Reading a minibinder's interface with a QdtA cupin protein

The starting design is an 86-residue minibinder against a sugar 3,4-ketoisomerase QdtA cupin domain-containing protein from a Nitrosopumilaceae archaeon.

Target: MKPPRVEDLPRRIDLERHVTRSTGDRAPNGHLTVVWRDWDEILDHPPRMVYLTSVDKGGRKGPHLHLRRNSYFLCTGGAVVFVIRTGGGYQEIKLSESDAAMVYVPRNFASAHVNISDGPSQVLALADLAWRPDDNEMENVEFDGYDWGKWAAGAG

Starting binder: GKKLTAKDYIDILYSPADAYVQYYPGKKGVAEEDAKDILSALKKYLGDANFASYFSKDELAELKKIAKGKDPAEAVKNLLAFLKRR

Predicted starting complex, target first:
């Protein structure tokens, strides 16, 4: 049994995406984006919780610090920026609904996401640890000195 | 094939150490194990030539001493203090 991983970094993960076609005329009619698949080695473990979360225009989720949970996020509506606290400052990763990508946030990296679109945003999250009542695994934290205002409507 | 930067190594150790020092001591039953995991990562990196290339001889000696600390919780505190100075 190996120890819990502490040698991960937050990162963007590109996803497999395919053009789909109409069965009749074979015209392009959309895309298929693979988020997770049991033989896919992008995730270290099968997800234990999958959820959707929304943020109204001008809003923000977090910052939150997970002590145990690792999370993978993709934008399914609008556009967001993930703000992740590191030892050297903040890492900022934008995702929109058109991106075939996730942001990986390992445990012990505090993170938030800000809605930078003109309407509501939506994020699908895959987590390797399910939320449980009273497990005390997450902390609300502050990013002292971080200028959230730079993401104000019309900036993104 | 990945080549980590000095910033990458610092971030890999800093964020877990900082979270540990701030929040883990109040979480009965898990604190020592998590401290040992952080120190295990440090020990792995001390054996890595790429990691070693970013630190002076004196800094590496200090990190080696931290990694060998008898009290894992105190060692993680010392690691965090080292990383903050850098």
């Amino acid at each position: 049994m190996k120890p819990p991983r502490v040698e991960d970094l937050p990162r963007r993960i590109d996803l497999e995406r395919h053009v789909t076609r109409s069965t009749g005329d074979r015209a392009p009619n959309g895309h298929l984006t693979v988020v997770w698949r049991d033989w896919d080695e992008i995730l270290d473990h099968p997800p234990r919780m999958v959820y959707l979360t929304s943020v109204d225009k001008g809003g923000r989720k977090g910052p939150h610090l997970h002590l145990r949970r690792n999370s993978y996020f993709l934008c399914t509506g609008g556009a967001v920026v993930f703000v992740i606290r590191t030892g050297g400052g903040y890492q900022e990763i934008k995702l929109s609904e058109s991106d075939a990508a996730m942001v990986y946030v390992p445990r012990n990296f505090a993170s938030a996401h800000v809605n930078i679109s003109d309407g509501p945003s939506q994020v699908l999250a895959l987590a390797d640890l399910a939320w449980r009542p009273d497990d005390n695994e997450m902390e609300n934290v502050e990013f002292d000195g971080y200028d959230w205002g730079k993401w104000a409507a019309g900036a993104g | 094939g990945k080549k980590l930067t000095a910033k990458d190594y610092i971030d890999i150790l800093y964020s877990p150490a900082d979270a540990y020092v701030q929040y883990y001591p109040g979480k009965k039953g898990v604190a020592e194990e998590d401290a040992k995991d952080i120190l295990s990562a440090l020990k792995k990196y001390l054996g890595d030539a790429n990691f070693a290339s970013y630190f002076s001889k004196d800094e590496l000696a200090e990190l080696k001493k931290i990694a060998k600390g008898k009290d894992p919780a105190e060692a993680v505190k010392n690691l965090l203090a080292f990383l903050k100075r850098r």

The binder's first helix lies across target Leu9, Thr86, Gly87, Asn108 and Phe109. From the end of that helix and the following loop, Tyr23, Tyr24 and Lys27 reach the area around target Leu67 and Glu139. On the second helix, Asp34 pairs with target Arg68 and Arg107, and Lys44 with target Glu7.

Every structure and binding effect here is computed, and none is measured. Each step makes substitutions in the best binder so far, the template, and is compared with it.

Step 1 is S15H with A19N, and affinity probably sinks below the template's. His15 touches target Asn108 as well as Phe109, while Asn19 hydrogen bonds to target Asn108 and meets Leu65 and Leu67. Binder Tyr14 loses target Gly87. Perhaps the larger side chains unsettle the helix's fit, despite the added contacts.

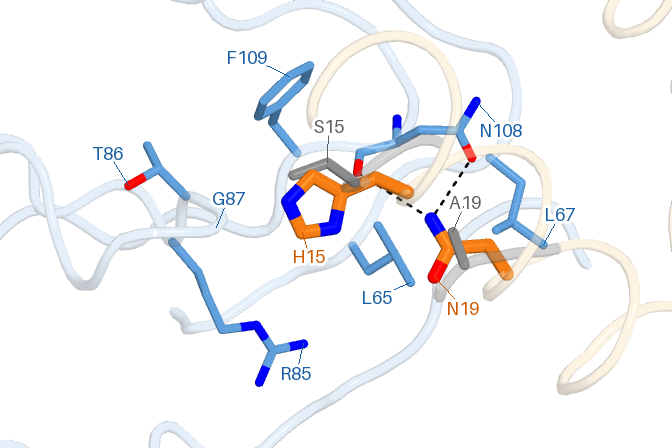
S15H and A19N near target Leu67, Asn108 and Phe109, with old side chains gray, new ones orange and target residues blue. Throughout, dashed lines are the polar contacts of just the one model drawn; the text goes by what most predictions agree on, which may be fewer bonds.

Step 2, A19F with D37T, renders the binder far less sticky in the prediction. No reliable bound arrangement emerges. Ala19 sits against target Asn108, where a phenyl ring may not fit, but the change at Asp37, beside target Pro3, could also be responsible.

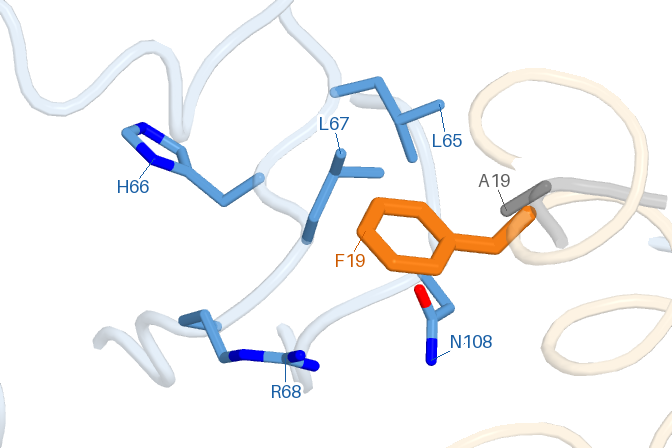
A19F laid onto the template's pose, near target Leu65, Leu67 and Asn108.

Step 3 combines P16L and Y24L, and the modelled interaction is weakened. Leu16 adds contact with target Pro4. Leu24 still touches target Leu67 but, having no hydroxyl, gives up tyrosine's hydrogen bonds to that residue's backbone and to Asn108. Those bonds are a plausible part of the cost.

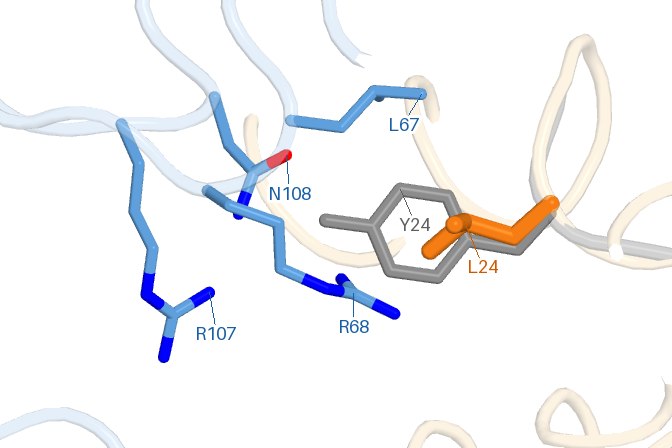
Y24L beside target Leu67 and Asn108.

Step 4, K44H with Y45E, appears to impair predicted binding severely. The complex cannot be placed with confidence. Both positions face target Glu7, so replacing its lysine partner with mostly neutral histidine and adding an acid next door probably turns attraction into repulsion.

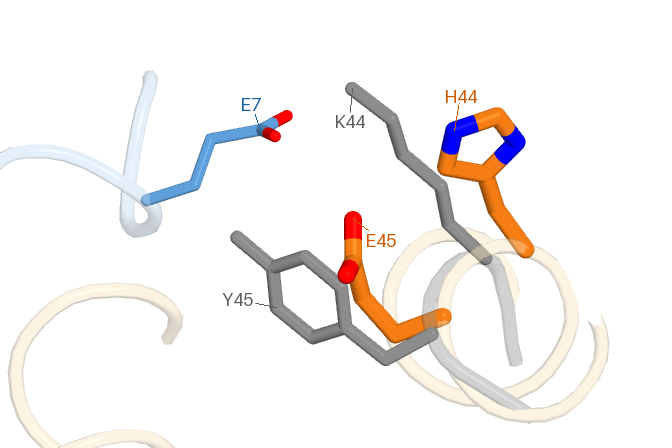
K44H and Y45E laid onto the template's pose, by target Glu7.

Step 5 is D34M with Y45F, which basically pushes computed binding far downward. Again there is no trustworthy pose. Methionine cannot replace Asp34's salt bridges to target Arg68 and Arg107. Since Tyr45 only grazes target Glu7, the lost charge is the likelier cause.

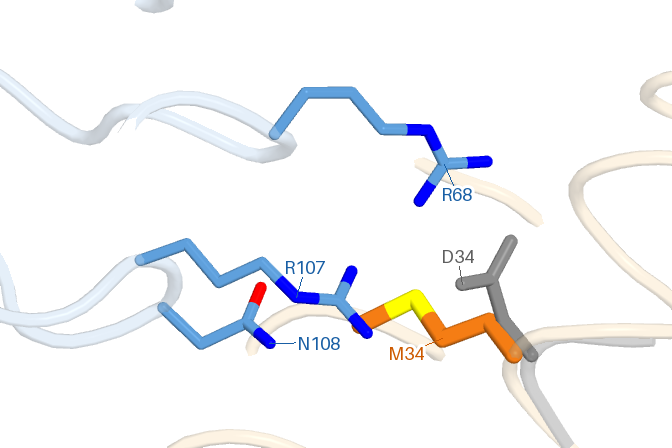
D34M laid onto the template's pose, near target Arg68 and Arg107.

Step 6 is D8E with V30A, and affinity probably rises above the template's. Glu8 rests against target Leu9 as aspartate did, and position 30 still just brushes target Arg68, so these contacts don't explain the gain. Elsewhere, binder Lys7 gains a hydrogen bond to target Thr86, while binder Leu4 and Ile12 reach target Val6 and Arg5, respectively. This variant becomes the template.

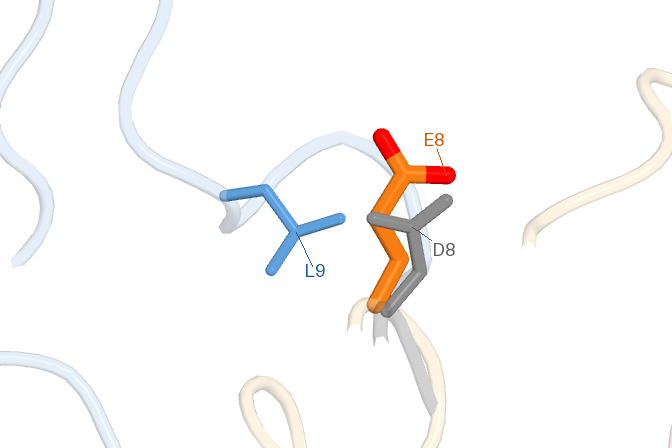
D8E next to target Leu9.

Step 7, Y14L with Y24H, leaves the binder much less sticky in the model. Leu14 scarcely reaches target Gly87, whose exposed backbone may suit a flat tyrosine ring. His24 keeps contact with target Leu67 but, though polar, seems too short to reproduce tyrosine's hydrogen bonds.

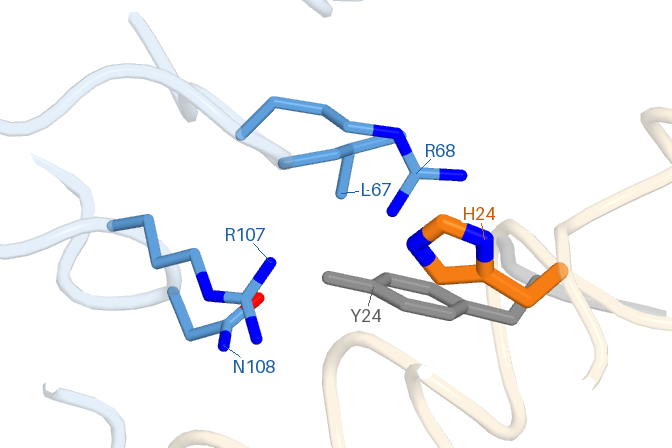
Y24H beside target Leu67 and Asn108.

Step 8 brings D11S and S15A, and the predicted interaction is greatly weakened. The binder finds no dependable placement. In the template, Asp11 touches target Thr86 and hydrogen bonds to the Gly87 backbone, while Ser15 meets target Phe109. Trimming both may leave this part of the helix with too little grip.

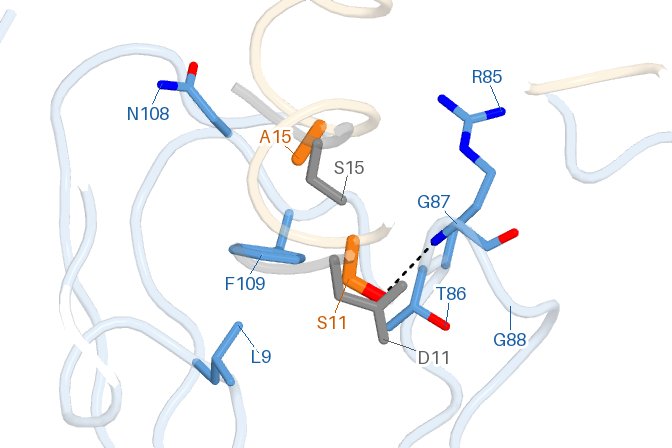
D11S and S15A near target Thr86, Gly87 and Phe109.

Step 9, S15A with D37K, appears to do heavy damage to computed binding. The pose is again uncertain. Ser15 loses its hydroxyl, and Asp37, which lies against target Met1, Lys2 and Pro3, turns positive near a lysine. Either could hurt.

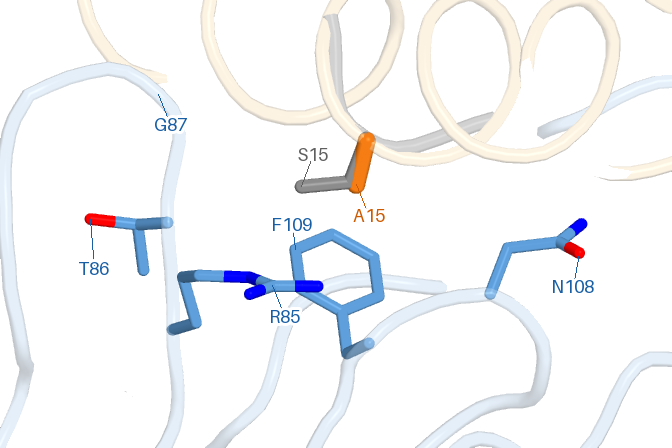
S15A laid onto the template's pose, near target Gly87 and Phe109.

Step 10 is P16I with A19P, and predicted binding drops sharply. No convincing complex forms. Both original residues touch target Asn108, and Pro16 also meets target Pro4. A new proline removes a backbone hydrogen bond donor and may distort the helix, though isoleucine's bulk could contribute.

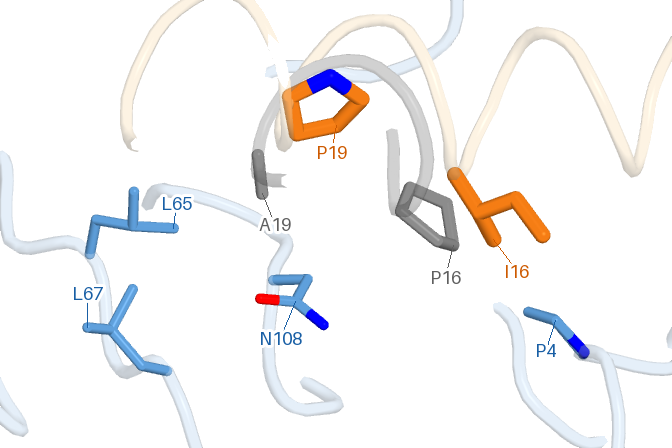
P16I and A19P near target Pro4 and Asn108.

Step 11 is Y14R with D34G, and affinity probably falls far below the template's. Arg14 only skims target Gly87 and Gly88, and Gly34 loses the salt bridge to target Arg68. The binder shifts and Asp37 pairs with target Arg107, which apparently does not compensate. Glycine may also loosen the second helix.

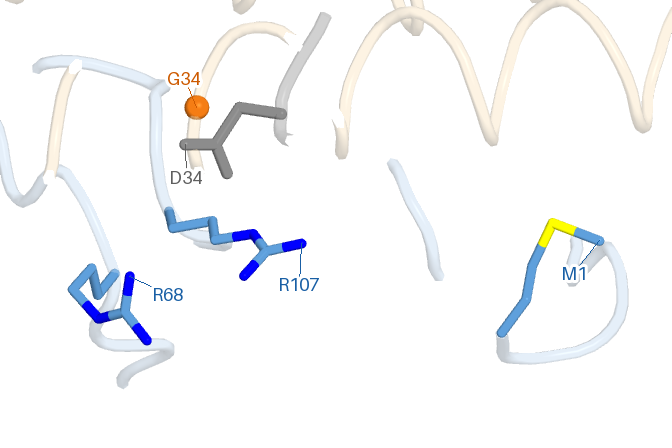
D34G near target Arg68 and Arg107.

Step 12, I12W with S40A, makes the modelled binder less sticky. Ile12 touches target Arg5, Val6 and Leu9, whereas tryptophan keeps only Leu9, suggesting that the big ring fits this stretch poorly. Ala40 gives up just a faint contact with target Pro3.

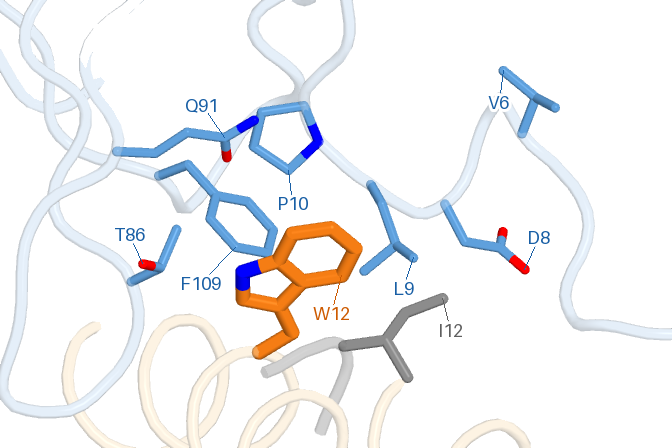
I12W near target Val6, Leu9 and Phe109.

Step 13 pairs D11H with S15L, and the computed interaction is much weakened. There is no reliable pose to inspect. Enlarging both residues may crowd target Thr86, Gly87 and Phe109, and it removes the carboxylate that bonds to the Gly87 backbone.

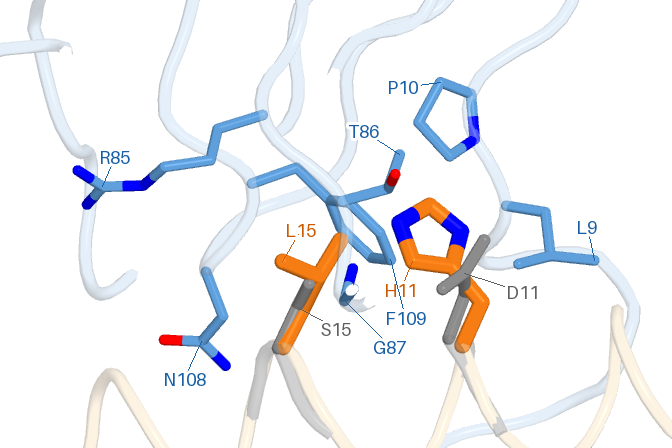
D11H and S15L laid onto the template's pose, near target Thr86, Gly87 and Phe109.

Step 14, L4R with P16T, appears to improve predicted binding. Arg4 trades leucine's contact with target Val6 for a salt bridge to target Asp8 and a hydrogen bond to the Glu7 backbone, a natural match for this acidic loop. Thr16 moves from target Pro4 and Asn108 to Val6, and losing proline may relax the helix. Binder Ser15 takes over from Asp11 in bonding to the target's Gly87 backbone. The credit cannot be divided, and both substitutions enter the template.

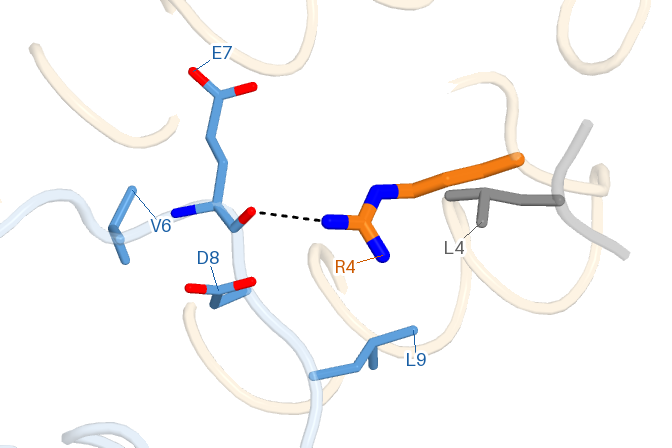
L4R beside target Val6, Glu7 and Asp8.

Step 15 is Y14K with D34E, which pushes modelled binding downward. Lys14 keeps target Gly87 but loses Gly88. Glu34 holds target Arg107 and hydrogen bonds to Asn108, yet lets go of Arg68, so side-chain length may matter as well as charge. Binder Lys27 also loses its salt bridge to target Glu139.

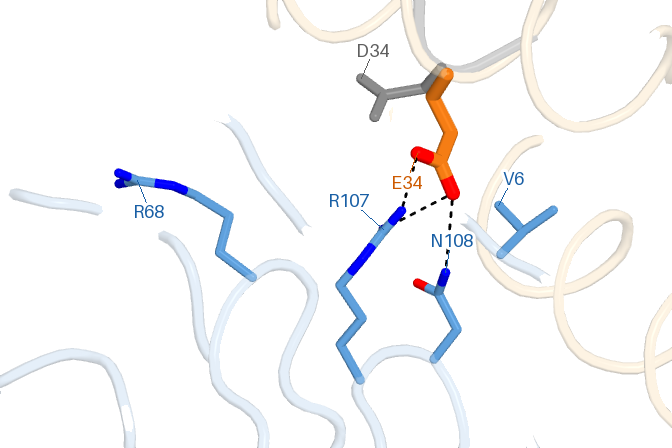
D34E near target Arg68, Arg107 and Asn108.

Step 16 is R4Y with Y23K, and affinity probably ends up far below the template's. Tyr4 touches target Leu9 but drops arginine's bonds to the acidic loop. Lys23 forms a salt bridge with target Glu139 while abandoning tyrosine's contacts with Leu65 and Val141. The pose shifts, and binder Ser15 and Tyr24 lose their hydrogen bonds to the target backbone. The new charge pair seems a poor trade.

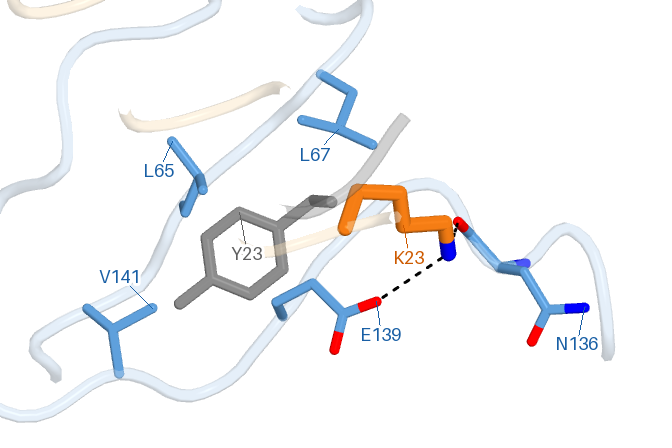
Y23K near target Leu65, Glu139 and Val141.

Step 17, Y14K with A30L, renders the binder far less sticky in the prediction. Lys14 hardly meets target Gly87, Leu30 now presses against target Arg68, and binder Asp11 loses target Thr86. The drop exceeds that of Y14K with D34E, hinting that bulk at position 30 is unwelcome.

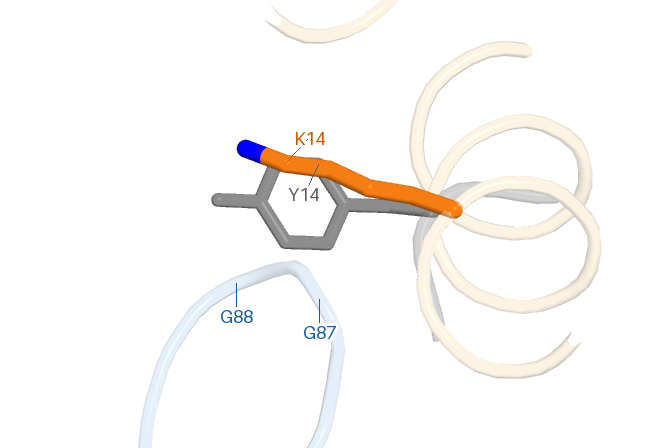
Y14K near target Gly87 and Gly88.

Step 18 combines I12V and Y24F, and the predicted interaction is greatly weakened. Val12 keeps target Leu9 but no longer reaches Glu7 or Asp8. Phe24 touches target Leu67 and Arg68, but makes none of tyrosine's hydrogen bonds. That points again to the hydroxyl, although the shorter residue at 12 may share the blame.

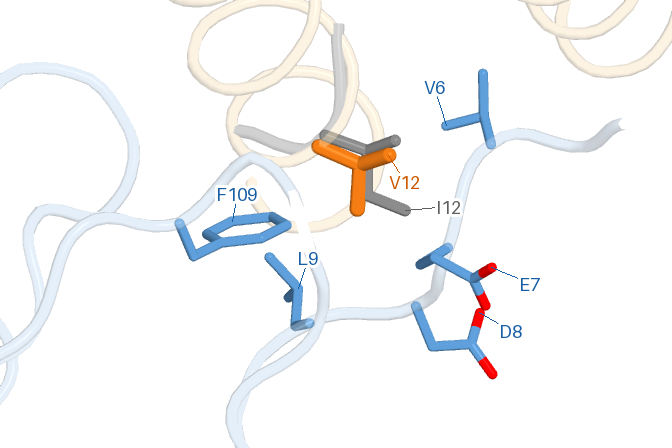
I12V near target Glu7, Asp8 and Leu9.

The best design overall is the one from step 14, carrying L4R, D8E, P16T and V30A. It is predicted to bind far better than the start, and its interface is modelled with confidence.

Final binder: GKKRTAKEYIDILYSTADAYVQYYPGKKGAAEEDAKDILSALKKYLGDANFASYFSKDELAELKKIAKGKDPAEAVKNLLAFLKRR

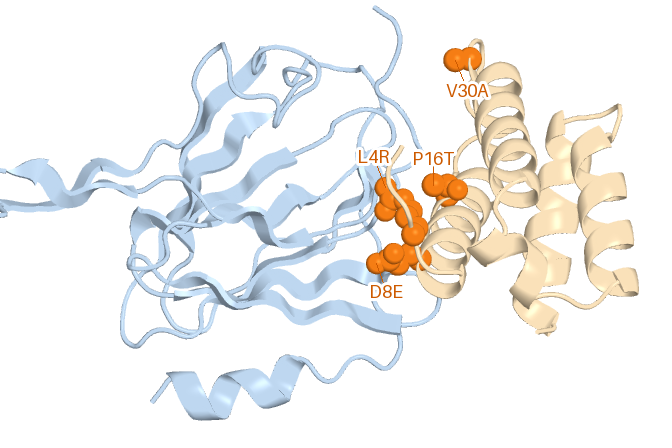
The final complex, with the target pale blue, the binder pale orange and side chains that differ from the start shown as orange spheres.

So what does this target want? Every step changes a pair of residues, so single-position preferences are inferences. The predictions favor complementary charges: Arg4 and Lys44 for target Asp8 and Glu7, Lys27 for target Glu139, and a short acid, Asp34, for target Arg68 and Arg107.

They also favor tyrosines at binder positions 14, 23 and 24. Tyr14 covers target Gly87 and Gly88, Tyr23 spans target Leu65 and Val141, and Tyr24 both rests on target Leu67 and hydrogen bonds to its backbone and to Asn108. Along the first helix, the preferred fit has Asp11 and Ser15 by target Gly87, medium-sized Ile12 by target Leu9, Thr16 by target Val6, and small Ala19 by target Asn108.

On these predictions, avoid bulk at binder positions 15, 19 and 30, proline at 19, resizing Ile12, stripping the hydroxyl from Ser15 or Tyr24, removing Asp34's charge, and placing an acid near target Glu7.